The target was a DUF4468 domain-containing protein from Bdellovibrionota.

Target sequence: MHRVAWVRFIRNAAAVTAAVAGAVLPGCVSAYKQSVGSDSVRTFQRIFLTDFNIAWESVLVALKSSRLDVSNREGGVVLTKWTDNTAERNFTDSFGSADSYLKAQYRFRVTVAKGFYNGKPSVKVSVQKDQLVQRDVLEGWRSVESDEVDENTLLYRIGRTIHLKTELAKIEEERIKKELENVEF

Starting minibinder, 70 residues long: QSSEEFLDKLLNEENMKLLFEALKEDDIMEEFEDYFDEVAAADGADDDDEDEVLYYFRQFIRELLTFPSQ

The predicted pose of the binder on its target:
């Protein structure tokens, strides 16, 4: 529920109503307008109307809390180290019983690839989570399916960061251009 | 560290005003409202005061761009 003063501040701060067509924004049209479910819940990729540098940096910001195993900018690949999630159960477990696994660990693989979307330069960001569980020391580690929550959350955070960095870059560029115009003889 | 200093200079008052205006109809403003209600209300912040709202908006944006870790 919104506070009245907050809503009023938003309206008052908007001296000029921009012709924003709902979910259509520069630099994030694909990610913002396209719902997570357009291709299904299994889709772990989004296309952003931004440059590679912004997308790459945004992936690194989104993974700041993770330890990285590979960070290859030229190949557009980030791989995190394995992280223990035994207590969190962020995965689909076919065991189904009260008997749980001894340990669980996961990692993310994120790829950032240049491309085009509707003739405009764009970047596709893809997230993959590898989930392993160990029921018994004798059985070793097994791959299990993710519950897809972590992948979608990470994509959302990446997209949010891309959007913010894109808007800030536009603002700073326009400010610098105005300053240069004012430096005349 | 130097990267934090650069970010702090980018998040200056003028840029925050322009960013706030640019994002006013964006879904992210719903997230900011929740942030403001949780953080600023606990401090007794005045949501009618544009300078206070922008102060917390800057903190909100900074947190999103640096993502607090463990």
């Amino acid at each position: 529920m919104h506070r009245v003063a907050w809503v009023r501040f938003i309206r008052n701060a908007a001296a000029v109503t921009a012709a924003v067509a709902g979910a259509v924004l520069p630099g994030c049209v694909s990610a913002y307008k396209q719902s997570v479910g357009s291709d299904s819940v299994r889709t772990f990729q989004r296309i952003f109307l931004t440059d590679f540098n912004i997308a790459w940096e945004s992936v690194l910001v989104a993974l700041k809390s993770s330890r990285l195993d590979v960070s290859n900018r030229e190949g557009g690949v980030v791989l995190t180290k394995w992280t223990d999630n035994t207590a969190e159960r962020n995965f689909t477990d076919s065991f189904g019983s009260a008997d749980s696994y001894l340990k669980a660990q996961y990692r993310f693989r994120v790829t950032v690839a240049k491309g085009f979307y509707n003739g405009k330069p764009s970047v596709k960001v893809s997230v993959q989570k590898d989930q392993l569980v160990q029921r018994d020391v004798l059985e070793g580690w097994r791959s299990v399916e993710s519950d897809e929550v972590d992948e979608n959350t990470l994509l959302y955070r990446i997209g949010r960061t891309i959007h913010l960095k894109t808007e800030l870059a536009k603002i700073e560029e326009e400010r610098i251009k105005k300053e240069l115009e004012n430096v005349e003889f | 560290q130097s990267s934090e200093e650069f970010l702090d200079k980018l998040l200056n008052e003028e840029n925050m005003k322009l960013l706030f205006e640019a994002l006013k109809e964006d879904d992210i403003m719903e997230e900011f409202e929740d942030y403001f209600d949780e953080v600023a209300a606990a401090d007794g912040a005045d949501d009618d005061d544009e300078d206070e709202v922008l102060y917390y908006f800057r903190q909100f944006i900074r947190e999103l761009l640096t993502f607090p870790s463990q």

Nothing was measured in the lab: every structure and every effect described here was a computed prediction.

## Met29→Leu

Met29, in the binder's third helix, only grazed the target's Ile10. Replacing it with leucine was predicted to be tolerated, and the starting design remained the template, the best design so far and the basis for the next variant. The binder shifted, with Leu29 brushing the target's Val7 and the backbone of Thr66 gaining a hydrogen bond to the target's Lys64. One marginal hydrophobic contact had apparently replaced another.

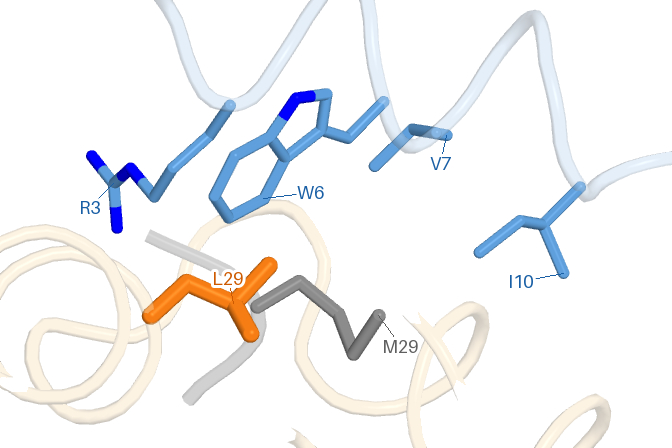
Met29→Leu, with the old side chain in gray, the new one in orange, and target residues Arg3, Trp6, Val7 and Ile10 in blue. The close-ups each come from a single predicted structure, whose polar contacts are dashed; the text follows the consensus of the predictions, so the two can differ.

## Glu50→Ile

Glu50, in the binder's fourth helix, had no lasting contact with the target. With isoleucine there, predicted binding was far weaker. The variant could not be placed reliably on the target, so contacts offered no explanation. Trading a charge for a branched hydrophobic group may have unsettled the binder itself.

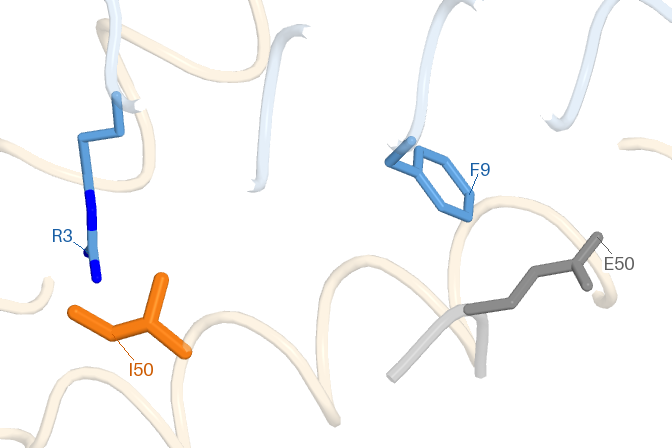
Glu50→Ile, laid onto the template's pose, with the target's Arg3 and Phe9.

## Asp37→Glu

This mutation lengthened an acidic side chain in the third helix that did not consistently reach the target. Predicted binding hardly changed, and the template was kept. Glu37 found no partner either, which probably explained the indifference, although the backbone bond from Thr66 to the target's Lys64 appeared again.

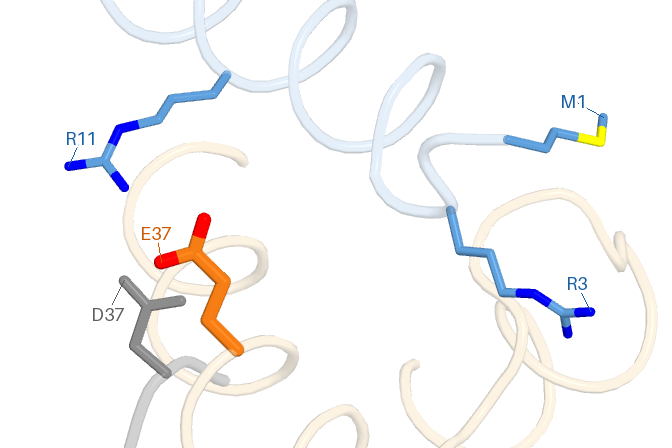
Asp37→Glu, shown with target residues Met1, Arg3 and Arg11.

## Leu19→Ile

In the binder's second helix, Leu19 nestled against the target's Leu168 and Ile171. Switching to its isomer, isoleucine, was predicted to be severely damaging, and no dependable bound arrangement emerged. Isoleucine branches closer to the backbone and suits helices less well, so this site may depend on leucine's shape as well as its greasiness.

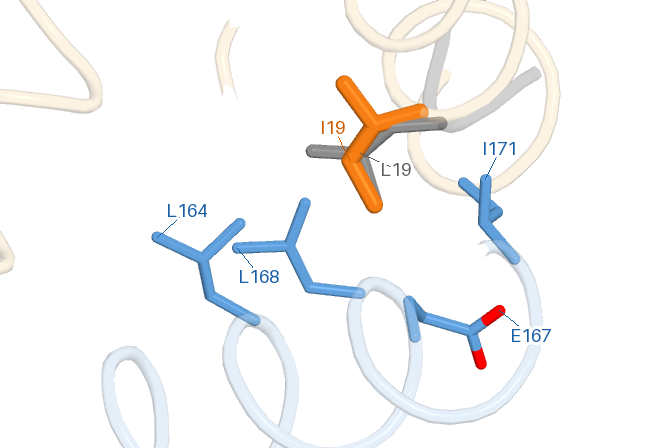
Leu19→Ile beside the target's Leu164, Glu167, Leu168 and Ile171.

## Asp27→Lys

Asp27, in the third helix, had no regular partner on the target, and lysine reversed its charge. The variant was predicted to bind more tightly and became the template. The binder repositioned, and Lys27 lay against the target's Tyr156. Lysine's long hydrocarbon stem can reach an aromatic ring and rest on it, a plausible source of the gain, though removing a negative charge from an acidic stretch of the binder may also have helped.

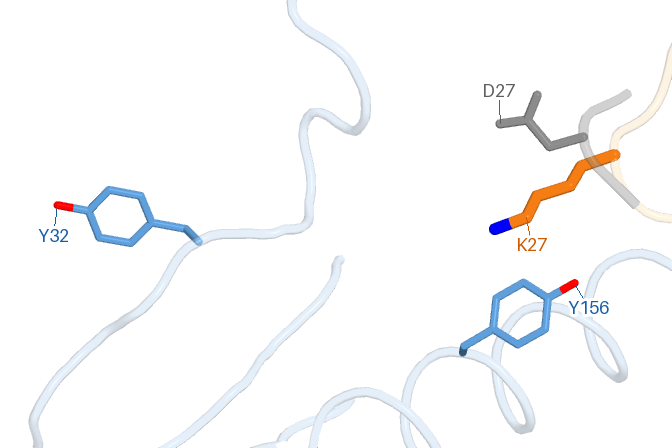
Asp27→Lys with the target's Tyr32 and Tyr156.

## Leu11→Ala

Leu11, in the loop after the binder's first helix, leaned on the target's Leu168. When it was trimmed to alanine in the new template, the predicted effect was negative. Ala11 no longer held the contact and the binder moved, suggesting that a lone methyl group was too short to cover this hydrophobic spot.

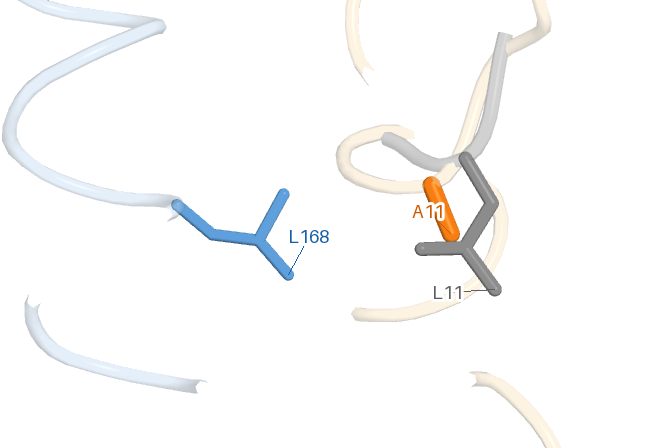
Leu11→Ala and the target's Leu168.

## Glu33→Asp

Glu33, in the third helix, rested against the target's Arg11. Shortening it to aspartate left predicted binding about the same, and the mutation was not kept. Asp33 still touched the target's Arg11 and formed salt bridges with both it and Arg8. Such charge pairs often add little when they compete with water, which may have been the case here.

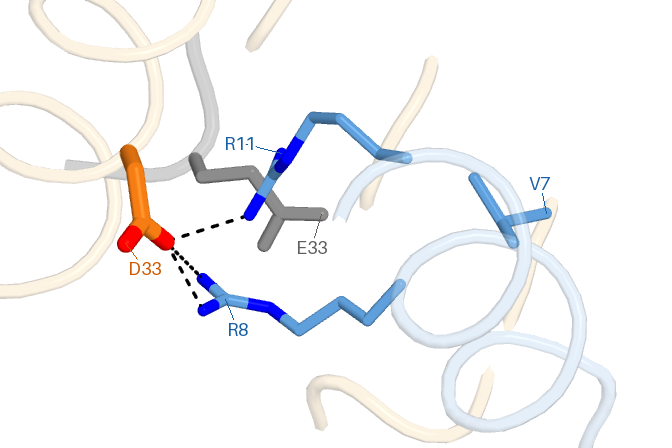
Glu33→Asp with target residues Val7, Arg8 and Arg11.

## Asp47→Glu

Asp47, in the loop before the binder's fourth helix, formed a salt bridge with the target's Arg8. The longer glutamate was predicted to be tolerated, with no advantage over the template. In a shifted pose, Glu47 merely skimmed the target's Met1 and His2, while the binder's Glu33 met the target's Trp6. The original salt bridge seemed dispensable.

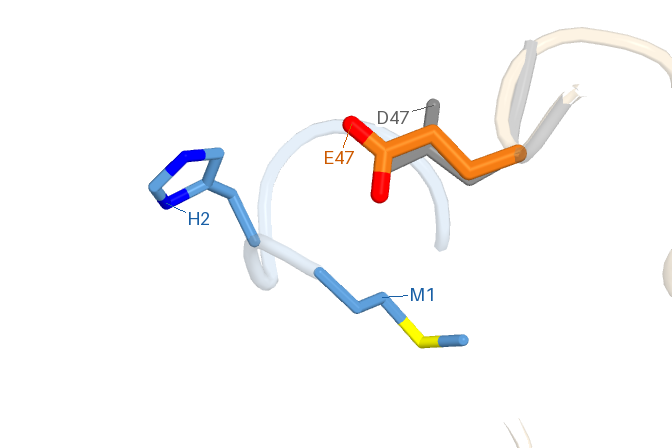
Asp47→Glu, with the old binder laid onto the new pose, near the target's Met1 and His2.

## Asp47→Trp

The next variant replaced the same aspartate, the partner of the target's Arg8, with a bulky, uncharged tryptophan. The predicted effect was neutral, so aspartate stayed. Trp47 made only glancing contact with the target's Arg3, and its large ring apparently found no pocket to fill.

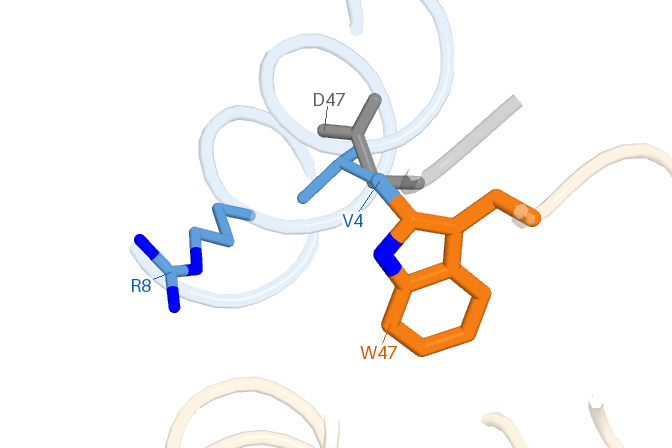
Asp47→Trp, shown with the target's Val4 and Arg8.

## Asp47→Tyr

Tyrosine put a smaller ring and a hydroxyl in place of the charge that paired with the target's Arg8. This variant was predicted to bind about as tightly as the template and was set aside. The pose changed, leaving Tyr47 at the fringe of the target's Trp6 and Ile10 and bringing the binder's Val53 against that tryptophan. This region seemed to allow several roughly equivalent arrangements.

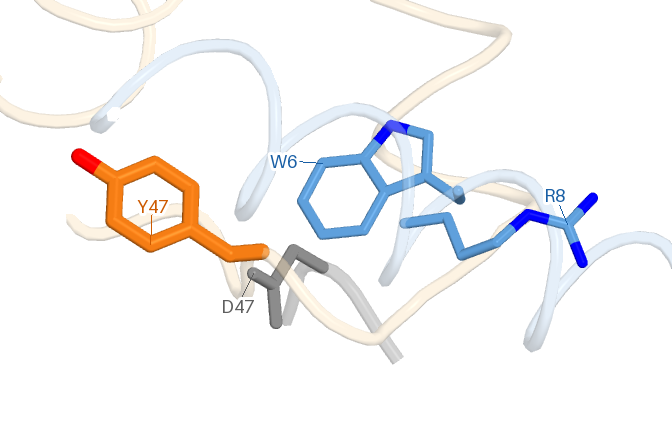
Asp47→Tyr with target residues Trp6 and Arg8.

## Glu31→Ser

Glu31, in the third helix, pressed against the target's Tyr156, hydrogen-bonded to it, and formed a salt bridge with the target's Arg160. Predicted binding was weaker with serine. The binder shifted, and Ser31 kept none of these interactions. Serine can form hydrogen bonds, but it presumably lacked the reach and the negative charge that this pair of partners called for.

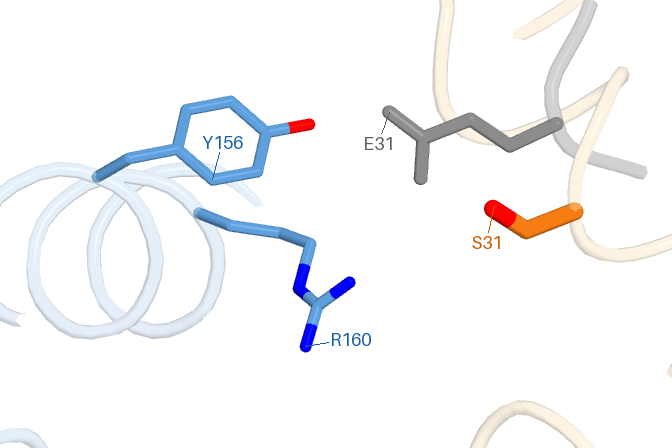
Glu31→Ser opposite the target's Tyr156 and Arg160.

## Phe20→Tyr

Phe20, in the second helix, had touched the target's Trp6 and Ile10 in the starting design but had no persistent contact in the current template. Adding a hydroxyl to make tyrosine was predicted to be tolerated, and the template stood. Tyr20 only just reached the target's Trp6, so the extra polar group probably had little to do.

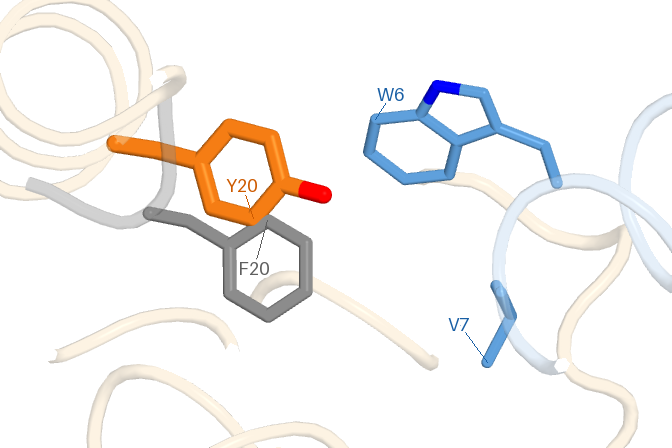
Phe20→Tyr with the target's Trp6 and Val7.

## Asn15→Phe

Asn15, also in the second helix, sat against the target's Ile171 and hydrogen-bonded to its Glu172 and Arg175. The phenylalanine variant was predicted to bind far more weakly and had no trustworthy docked position. Phenylalanine cannot make those side-chain hydrogen bonds, and its ring may have been too large for a space that suited a small amide.

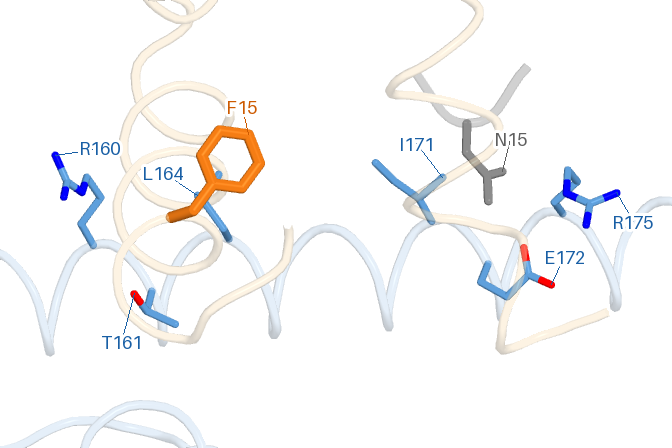
Asn15→Phe, laid onto the template's pose, with target residues including Ile171, Glu172 and Arg175.

## Thr66→Ser

Thr66, in the loop after the binder's fourth helix, hydrogen-bonded through its backbone to the target's Lys64. Serine, one methyl group smaller, was predicted to be advantageous, and it joined Lys27 in the template. Ser66 kept the same backbone bond, while farther away the binder's Glu33 gained a salt bridge with the target's Arg11. The local contacts did not explain the improvement, though an unbranched residue may have let the loop settle more easily.

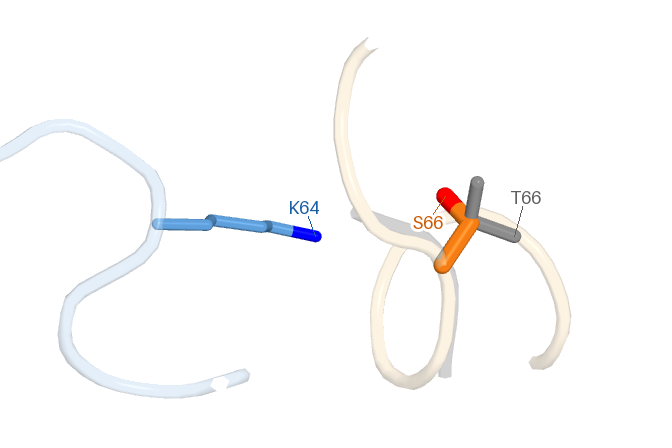
Thr66→Ser beside the target's Lys64.

## Leu11→Phe

In the updated template, the loop residue Leu11 still lay against the target's Leu168. Enlarging it to phenylalanine had a negative predicted effect. Phe11 preserved the contact, and the binder's Leu19 even picked up one with the target's Glu167, so lost contacts were not the explanation. Since alanine had also fared worse, leucine's intermediate size and shape probably fitted best among the three.

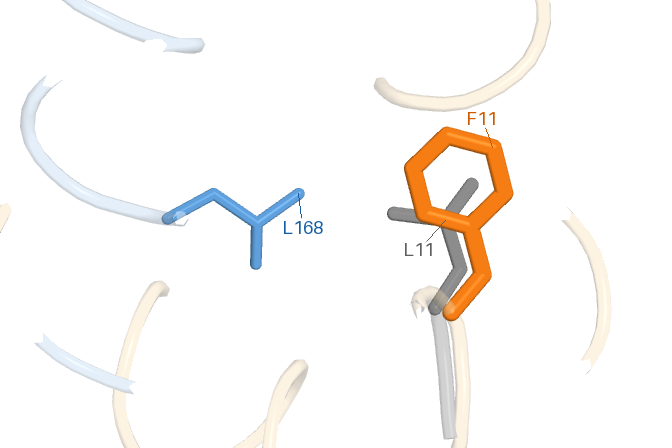
Leu11→Phe next to the target's Leu168.

## Asp47→Pro

The binder's Asp47 now rested on the target's Val7, and this mutation put a rigid proline into its loop. Predicted binding was essentially unchanged, and proline was not adopted. Pro47 lightly touched the target's Trp6, which gained the binder's Phe32 as a neighbor and lost its Glu50. The binder's Met29 and Glu33 also stopped packing against the target's Ile10 and Arg11, respectively. So much rearrangement with so little effect suggested that these contacts carried little weight.

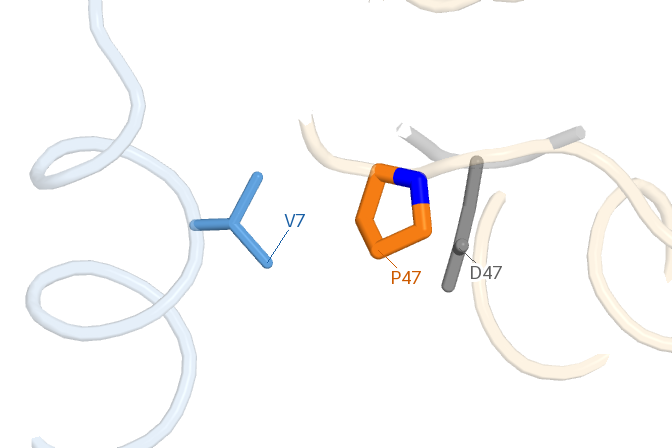
Asp47→Pro with the target's Val7.

## Asp26→Glu

Asp26, in the loop between the binder's second and third helices, hydrogen-bonded to the target's His163. Extending it to glutamate made no clear difference to predicted binding, leaving the template as it was. Glu26 kept the bond and also lay against the histidine, while the binder's Met29, Asp48 and Glu50 lost touch with the target's Ile10, Val4 and Trp6, respectively. Either acid seemed able to serve this site.

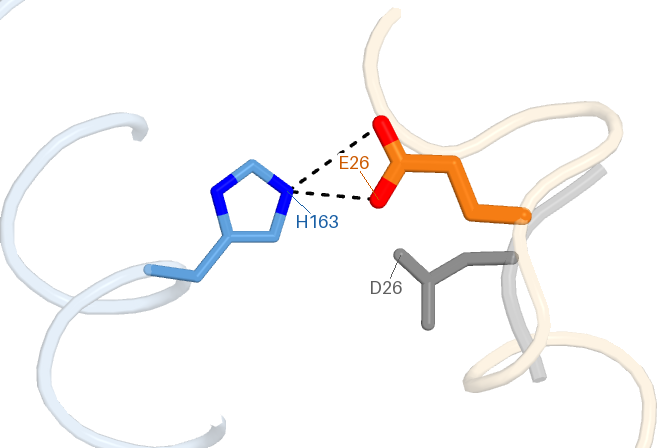
Asp26→Glu beside the target's His163.

## The resulting design

The best design overall carried Asp27→Lys and Thr66→Ser. It was predicted to bind far more tightly than the starting minibinder, with a confidently modelled interface.

Final sequence: QSSEEFLDKLLNEENMKLLFEALKEDKIMEEFEDYFDEVAAADGADDDDEDEVLYYFRQFIRELLSFPSQ

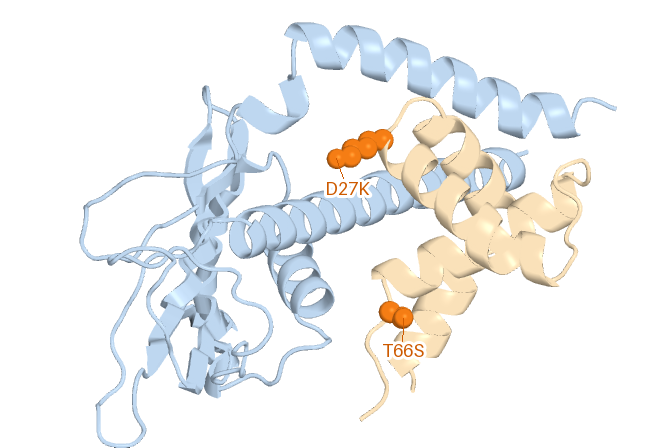
The whole final complex, with the target in pale blue, the binder in pale orange, and the side chains from Asp27→Lys and Thr66→Ser as orange spheres.

## What this target wants from a binder

The predictions favored hydrophobic coverage of the target's helical face at Leu164, Leu168 and Ile171. The binder's Leu10, Leu11, Leu18 and Leu19 covered the latter two, while its Ile28, Ile61, Leu64 and Leu65 gathered around the first. Of these, only positions 11 and 19 were varied, and both preferred leucine to the hydrophobic alternatives tried.

Around that face, the predictions favored polar side chains matched to their partners: a small hydrogen-bonding residue at binder position 15 for the target's Glu172, a long acid at 31 for its Tyr156 and Arg160, and either acid at 26 for its His163. Lysine was preferred at 27, where it reached the target's Tyr156, and serine at 66, whose backbone bonded to the target's Lys64.

Binder positions 20, 29, 33, 37 and especially 47 accepted the substitutions tried without predicted gain, so reshuffling contacts near the target's N-terminus offered little. The changes the predictions advised against were resizing or rebranching the leucines at 11 and 19, putting a bulky ring at 15, giving up the long acid at 31, and placing isoleucine at 50, where having no lasting target contact did not make a residue safe to replace.